Mutating a minibinder against an S1 motif domain-containing protein

A tryptophan on one of the target's strands was the landmark of this site, flanked by acidic residues and a histidine-rich loop. The target was an S1 motif domain-containing protein from Bacillales, and the binder was an 87-residue helical minibinder. Nothing here was measured: all structures and effects on binding were computed predictions.

Target sequence: MRYLQDVQEPGMGTWYFEINEQGIAYRQIVIHDDGSIITSNRKHEQHHFMLAEHPLDPKEPYYEEINQDEFNRLWNQKLVSSAEQWNQTKSKFPVGASVKGYIEAFFPQGTLINLLTQNAVGLVDTALLESLTPVEWMYTGNRVVARVSGYDEINQWVCLAEAAVIGKK

Starting binder sequence: DEIERLVEILRERFERLERFLSRHRPREEYREYTFEMRAALRNARYIARRILRRAEEDPSSVSEEELEEAKEELEEVAEELGLDLRR

Predicted starting complex, target first:
């Protein structure tokens, strides 16, 4: 993974990206001039999940490479502010629980599932879901049943296993 | 054959959309795209990538209907962005 900062400009905020070898963004941070932080792990009210939609080129002159520790410090700074909500989410979705939700987004980490409560986000391995799902059923909004297998503490996502798409919405 | 033709069309549409999207930095796109546009764009691009991958691995694993539907969804989301993929 490589970590990029877009050159700061007044009014634009400061933008940070975690990218793989192909330039695909896995995480994104936006820090506004007032200090508020937006992270890609949660749905934005106006813009869905804020994650770069296409591969980024780290050689572009407006990117500065930063280290992982700097990126993670900013990321974790945001997670502190949501820690109480995350603890409530884990209590509501204990390991082994059966859950229902719907497909919300296809991320590099996996398929994101809306768990219907408190903006809780589930994560299921996309390849595993695809292996059991007709292509025509892999649409946002389609209903999923699954079982909680653990937690992604980095993204504050509920990890899901035994996931099945149960039909079109 | 017809599957091969539809795969080539879908790939061309997908690559044009990808080139269009790559012309902007993410922070420039932030102000232009709504919640619904981002969601639809992610979904249409995911479906196209999956179908193209499956066709490359095994052409018999995809149908004409799947290929046409994926193409139409790409064309629809692109039109919302002002890009006419049908040309």
């Amino acid at each position: 993974m490589r970590y990029l900062q877009d050159v700061q400009e007044p009014g634009m905020g400061t933008w940070y990206f975690e990218i793989n070898e192909q330039g695909i963004a896995y995480r994104q941070i936006v820090i506004h001039d007032d200090g508020s932080i937006i992270t890609s792990n949660r749905k934005h009210e106006q813009h869905h999940f804020m994650l770069a939609e296409h591969p980024l080129d780290p050689k572009e002159p407006y990117y500065e490479e930063i280290n992982q520790d700097e990126f993670n410090r900013l990321w974790n700074q945001k997670l502190v502010s949501s820690a109480e909500q995350w603890n409530q989410t884990k209590s509501k979705f204990p390991v082994g629980a059966s859950v229902k939700g719907y497909i919300e987004a296809f991320f590099p980490q996996g398929t994101l599932i809306n768990l219907l409560t408190q903006n809780a986000v589930g994560l299921v391995d996309t390849a595993l879901l695809e292996s059991l799902t007709p292509v025509e059923w892999m649409y946002t909004g389609n209903r999923v049943v699954a079982r909680v297998s653990g937690y992604d503490e980095i993204n504050q996502w509920v990890c899901l296993a035994e996931a099945a798409v149960i039909g079109k919405k | 054959d017809e599957i091969e033709r539809l795969v080539e069309i879908l790939r061309e549409r997908f690559e044009r959309l990808e080139r269009f999207l790559s012309r902007h930095r993410p922070r420039e796109e932030y102000r232009e795209y709504t919640f619904e546009m981002r969601a639809a764009l992610r979904n249409a691009r995911y479906i196209a990538r999956r179908i193209l991958r499956r066709a490359e691995e095994d052409p018999s694993s995809v149908s004409e209907e799947e290929l046409e539907e994926a193409k139409e969804e790409l064309e629809e989301v692109a039109e919302e962005l002002g890009l006419d993929l049908r040309r």

That tryptophan was target W15, and the binder's second helix lay against it. The long third helix ran past target H47, H48 and E53 to a patch around E130, V135, M138 and Y139. Each design below added binder mutations to the template, meaning the best design up to that point, and was compared with it.

Design 1. With F35A+R54K in place, predicted binding was stronger than for the starting template. In the third helix, binder F35 had rested on target K43, Q46 and H48, and the small alanine settled against H47 and H48. Binder R54 had touched target V135, while lysine found no lasting partner. Less bulk may have suited the histidine loop, though neither mutation was tested alone. Both were carried forward.

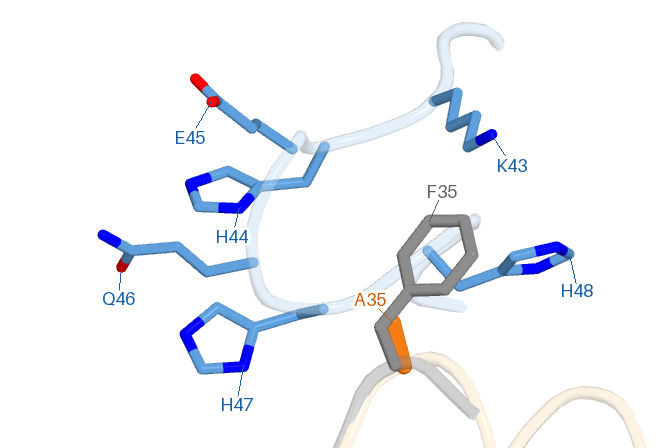
F35A beside target K43, Q46, H47 and H48, with the old side chain gray, the new one orange and target residues blue. The close-ups each come from a single predicted structure, whose polar contacts are dashed; the text follows the consensus of the predictions, so the two can differ.

Design 2. The L21V+N43Q pair enhanced predicted affinity. In the first helix, valine kept the backbone hydrogen bond to target H54 but gave up leucine's packing there, which binder S22 picked up. In the third helix, N43 had hydrogen-bonded to the backbone of target T140. The longer glutamine also reached the backbone of M138 while staying against Y139, a plausible source of the gain. The pair joined the template.

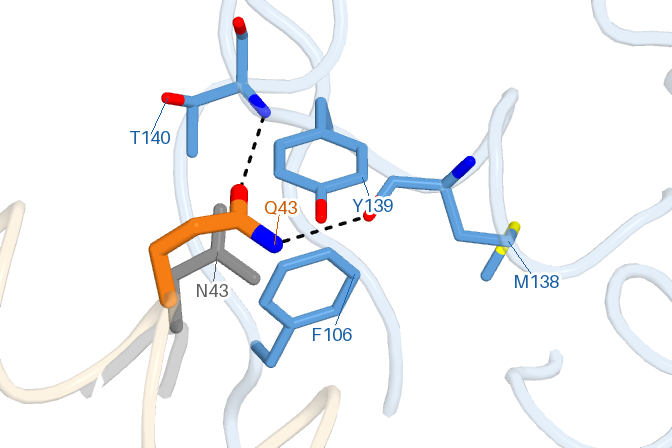
N43Q with target M138, Y139 and T140.

Design 3. The binder with R25M was expected to bind far less avidly than the template. From the loop after the first helix, R25 had formed a salt bridge with target D6 and leaned on Y62. With methionine, the binder could not be placed reliably. Methionine offers a long, flexible chain but no charge, so the salt bridge was probably what was missed. The template stayed.

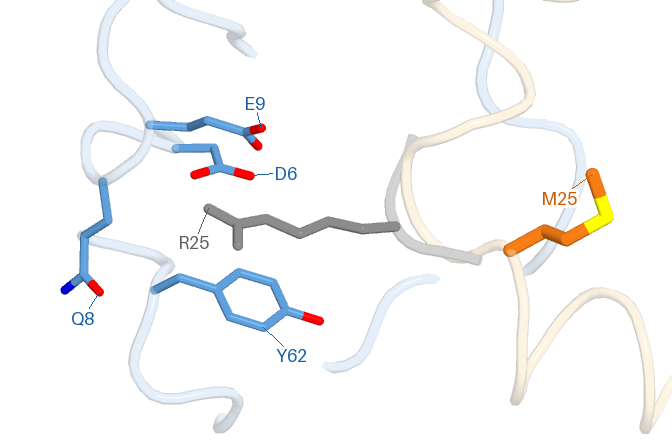
R25M, overlaid on the template's pose, near target D6, E9 and Y62.

Design 4. For R25S+R50Y, the prediction was a far looser binder, with no dependable binding mode. Serine removed the charge facing target D6. In the third helix, R50 had hydrogen-bonded to the backbone of target E130 and T133 and lain against V135, an arrangement a rigid ring might struggle to copy. Losing R25 could have sufficed, so tyrosine's share was unknown. Neither was kept.

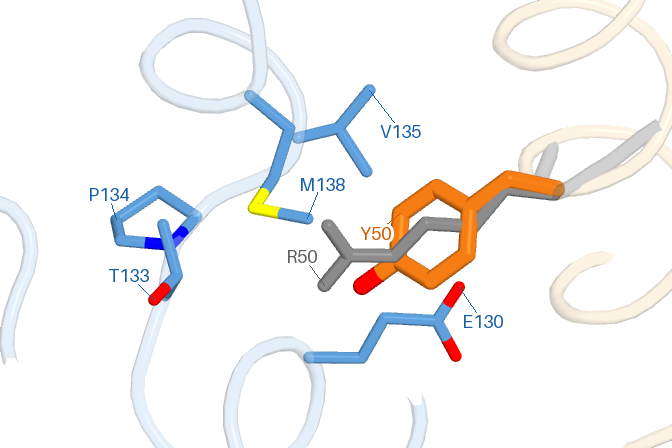
R50Y, overlaid on the template's pose, near target E130, T133 and V135.

Design 5. With R38H+I47L+R50S in place, modelled binding was weaker. All three lay in the third helix. H38 traded arginine's salt bridge with target E53 for a hydrogen bond and let go of H47 and H48. L47 only grazed target V135 and Y139, where isoleucine had packed against both and M138. S50 hydrogen-bonded to target E130 but lost V135, and binder E73 parted from target Y139. The losses were too scattered to assign, and the template stood.

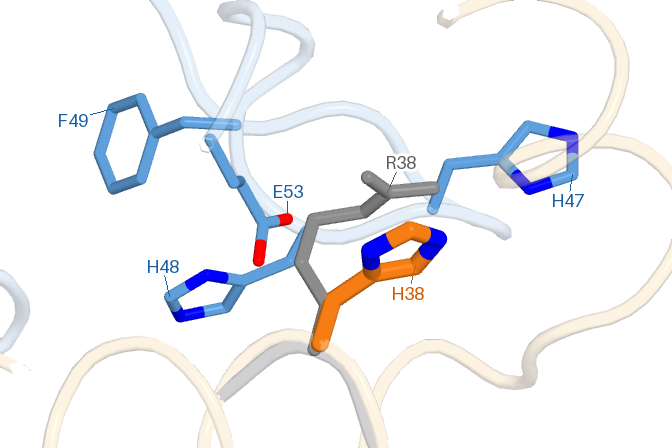
R38H among target H47, H48, F49 and E53.

Design 6. The R42E+R53Y pair sharply reduced predicted affinity, leaving no convincing complex. Binder R42, in the third helix, had made a salt bridge with target E53 and hydrogen bonds to H48 and the backbone of F49 and L51. Further along, binder R53 had paired with target E130. One positive charge was reversed and the other removed, and either could have hurt against these acids. Both mutations were dropped.

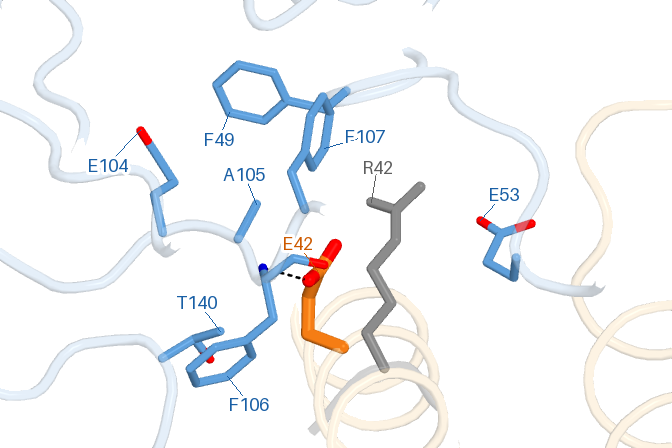
R42E with target F49, E53, E104 and F106.

Design 7. The binder with S22H+Y30F+R42Y was expected to bind far less avidly, and its position was uncertain. Binder S22 had touched target H54, and Y30, in the second helix, had nestled among target W15, H32, H47 and M50. Phenylalanine kept that ring, whereas tyrosine at 42 could not replace the salt bridge to target E53. That made R42Y a reasonable but unproven suspect. The template was unchanged.

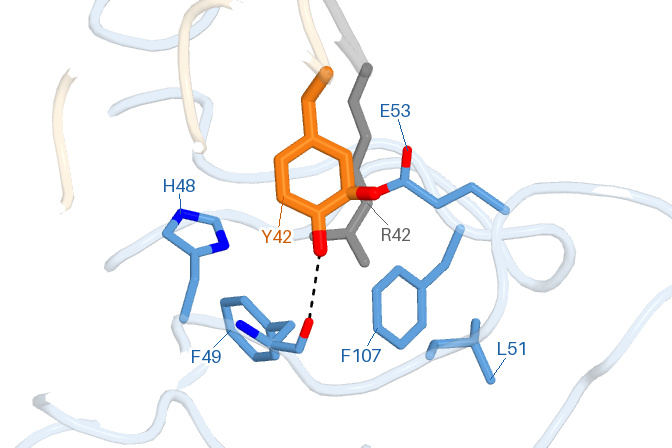
R42Y with target H48, F49, L51 and E53.

Design 8. R25L+R27F came out as likely far looser than the template, without a trustworthy pose. At the start of the second helix, R27 had formed salt bridges with target D6 and E9 while lying along M12 and W15. Phenylalanine might imitate the packing, but neither new side chain could pair with an acid. With R25 also gone, the cost of R27F remained unknown. The pair was discarded.

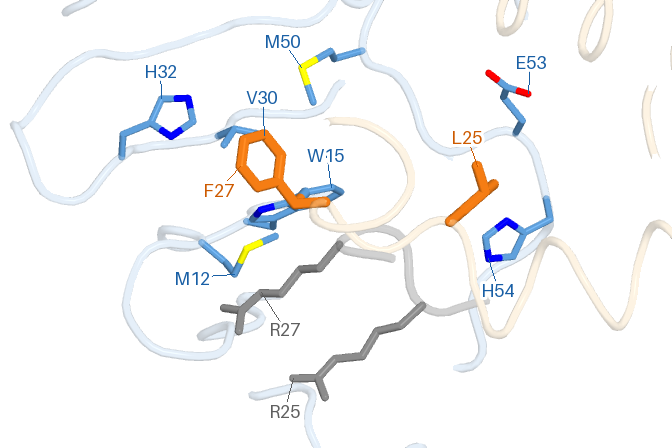
R25L+R27F with target M12, W15, M50, E53 and H54.

Design 9. With R45W+E66F in place, predicted binding was much weaker, and no reliable complex emerged. Binder R45, in the third helix, had engaged both the charge and the backbone of target E53. Binder E66, in the fourth, had sat near the like charge of target E136. Any relief from removing that repulsion was apparently outweighed, perhaps by losing the arginine or adding bulky rings. Neither was retained.

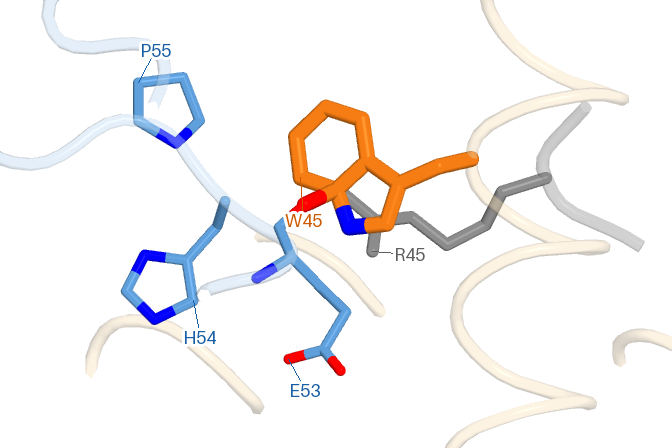
R45W beside target E53, H54 and P55.

Design 10. The Y30A+R31P+R50L combination greatly reduced predicted affinity and left the binder's placement in doubt. Alanine removed the ring that had covered target W15 and M50. Proline replaced an arginine that had touched target M12, and may have distorted the second helix. Leucine could not make R50's hydrogen bonds to the target backbone. No single cause could be isolated, and the template stayed.

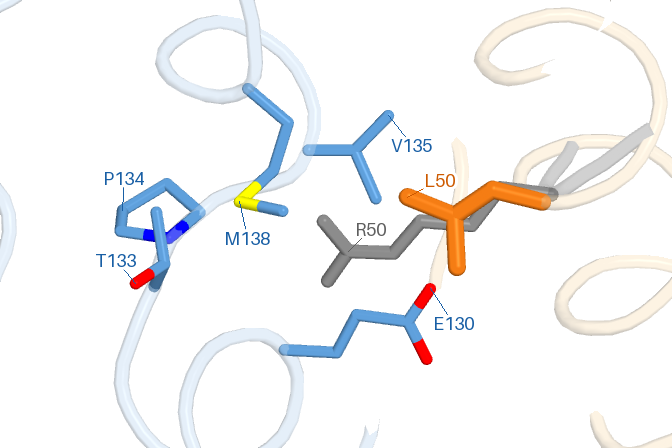
R50L near target E130, T133, V135 and M138.

Design 11. The binder with R25Q+Y46E was expected to bind far less avidly, again with no settled pose. Glutamine was polar but offered target D6 no charge. In the third helix, Y46 had packed against target F106, E130 and M138 and hydrogen-bonded to E130. Glutamate removed that ring and brought an acid toward an acid. Either mutation could explain the result, and both were rejected.

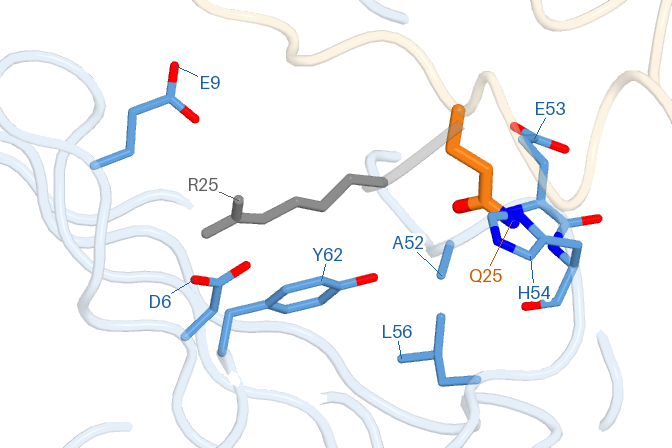
R25Q, overlaid on the template's pose, near target D6, E9 and Y62.

Design 12. For R50E alone, the computed outcome was a far looser binder that could not be positioned with assurance. Arginine had donated hydrogen bonds to the backbone of target E130 and T133. Glutamate could not do so, and was probably repelled by the E130 side chain. The milder setback in the design containing R50S fitted the idea that a negative charge was especially unwelcome. R50 stayed.

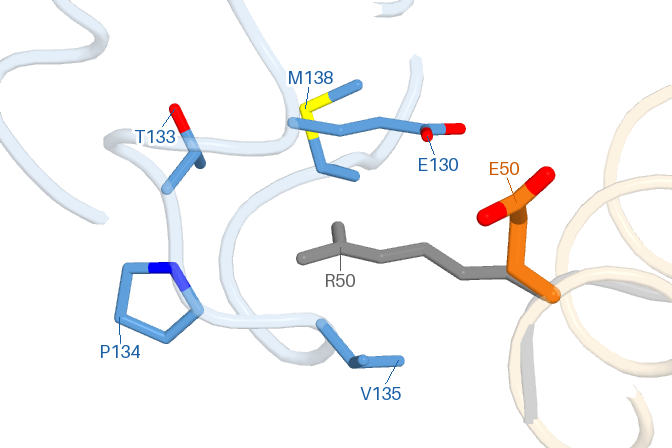
R50E, overlaid on the template's pose, near target E130, T133 and V135.

Design 13. With R53Q in place, predicted binding was much weaker. The binder still docked, but glutamine made no lasting contact where arginine had paired with target E130. Binder R50 took up a salt bridge to E130 while losing its hydrogen bond to that residue's backbone, and binder Y46 shifted its packing from E130 to target T126. The rearrangement apparently did not compensate, so R53 was retained.

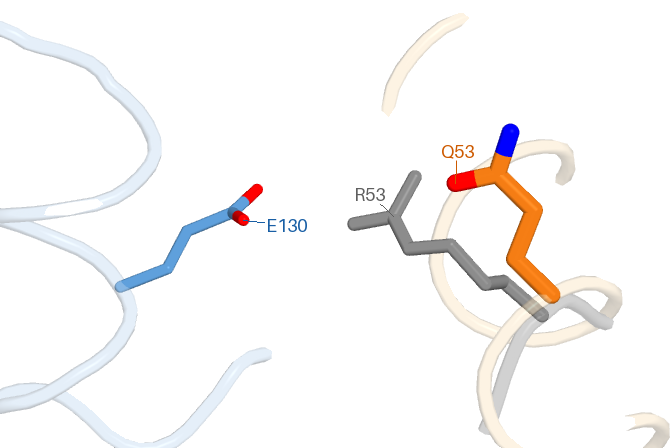
R53Q opposite target E130.

Design 14. The I47M mutation enhanced predicted affinity. Methionine packed against target V135, M138 and Y139, just as isoleucine had, and binder R50 even lost its hydrogen bond to the backbone of target E130. The contacts therefore did not explain the gain, although a longer, flexible side chain may have fitted this hydrophobic patch better. M47 entered the template.

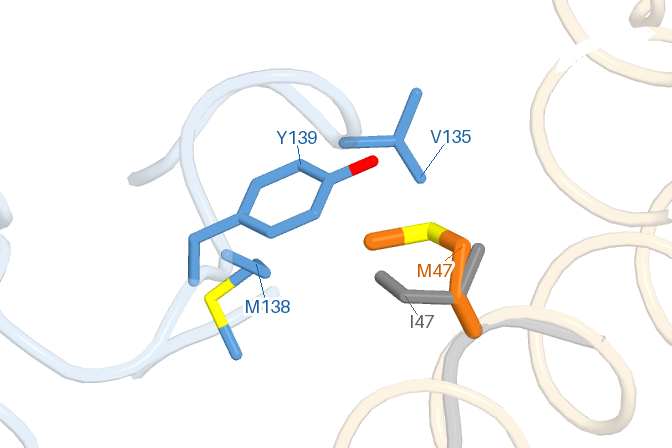
I47M against target V135, M138 and Y139.

Design 15. The binder with E29I+R31E+A35H was expected to bind more avidly. In the second helix, I29 lost glutamate's hydrogen bond to target H54 and only brushed E53, while E31 touched target M12, which R31 no longer held. H35 kept alanine's packing and hydrogen-bonded to target H48 and the Q46 backbone. Binder Y30 gained a hydrogen bond to the backbone of target L51. Removing an acid beside E53 may also have helped, but credit could not be divided. All three were carried forward.

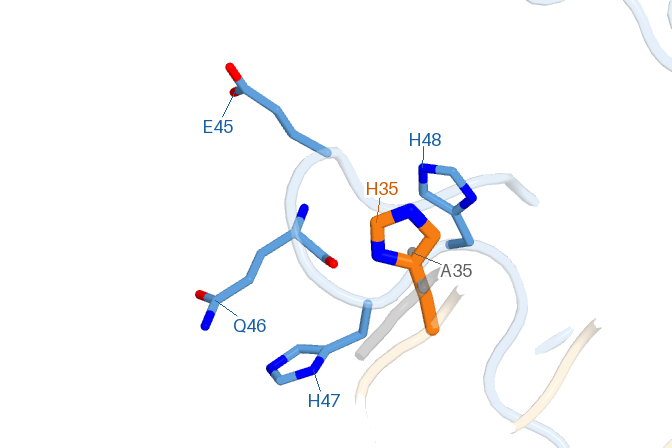
A35H with target Q46, H47 and H48.

Design 16. R19E+H35A came out as likely on par with the template. Position 19, in the first helix, made no lasting target contact with either residue. Alanine still packed against target H47 and H48 but lost histidine's hydrogen bonds, while binder R50 regained its bonds to the backbone of target E130 and T133. H35 thus seemed dispensable, unless the other changes masked a loss. The template was kept.

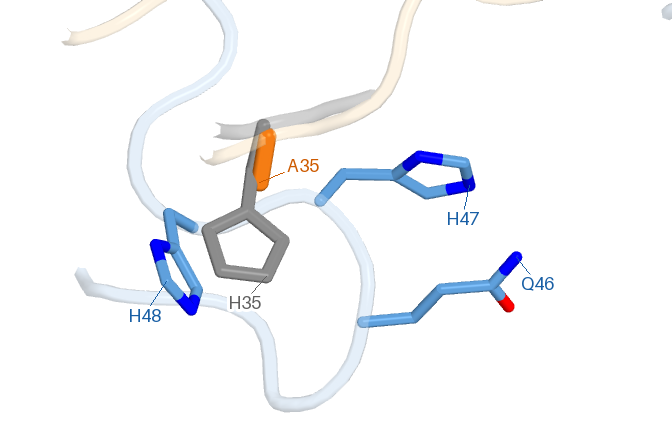
H35A with target Q46, H47 and H48.

Design 17. With Y30F+Y33N+R50L in place, predicted binding was weaker. F30 kept the packing on target W15 and M50, but only touched L51, where tyrosine had hydrogen-bonded to the backbone. Binder loop position 33 had no steady partner before or after. L50 packed against target E130, V135 and M138 but brought no charge. Losing the hydroxyl or the charge may have mattered, and none of the three was adopted.

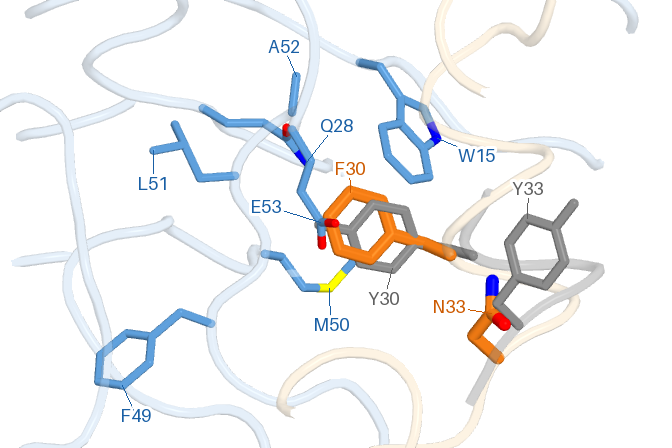
Y30F+Y33N with target W15, M50, L51 and A52.

The best overall was design 15, which carried L21V+E29I+R31E+F35H+N43Q+I47M+R54K relative to the start. It was predicted to bind far better than the starting binder, with a confidently modelled interface.

Final binder sequence: DEIERLVEILRERFERLERFVSRHRPREIYEEYTHEMRAALRQARYMARRILRKAEEDPSSVSEEELEEAKEELEEVAEELGLDLRR

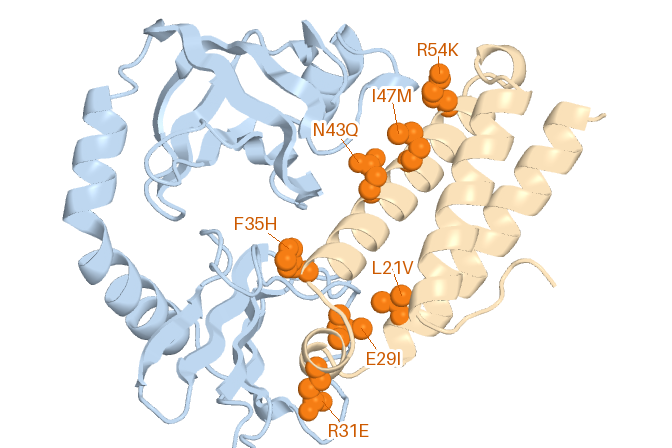
The final complex, with the target pale blue, the binder pale orange and side chains that differ from the start as orange spheres.

What the predictions favored against this target was arginine facing its acids. The clearest cases, each tested alone, were binder R25 at target D6 and binder R50 and R53 near target E130. Binder R27 at target D6, and binder R38, R42 and R45 along the target loop from H47 to E53, also looked worth keeping, though they were only mutated alongside other positions.

Between these charges, the models favored methionine at binder 47 against target M138 and Y139. With less direct evidence, they also favored tyrosine at binder 30 on target W15 and M50, tyrosine at 46 on target F106 and M138, and glutamine at 43 reaching the target backbone. Binder 35 accepted alanine or histidine. The changes to avoid, on these predictions, were neutralizing or reversing the interface arginines, placing acids near target E53 or E130, and trading a salt bridge for hydrophobic bulk.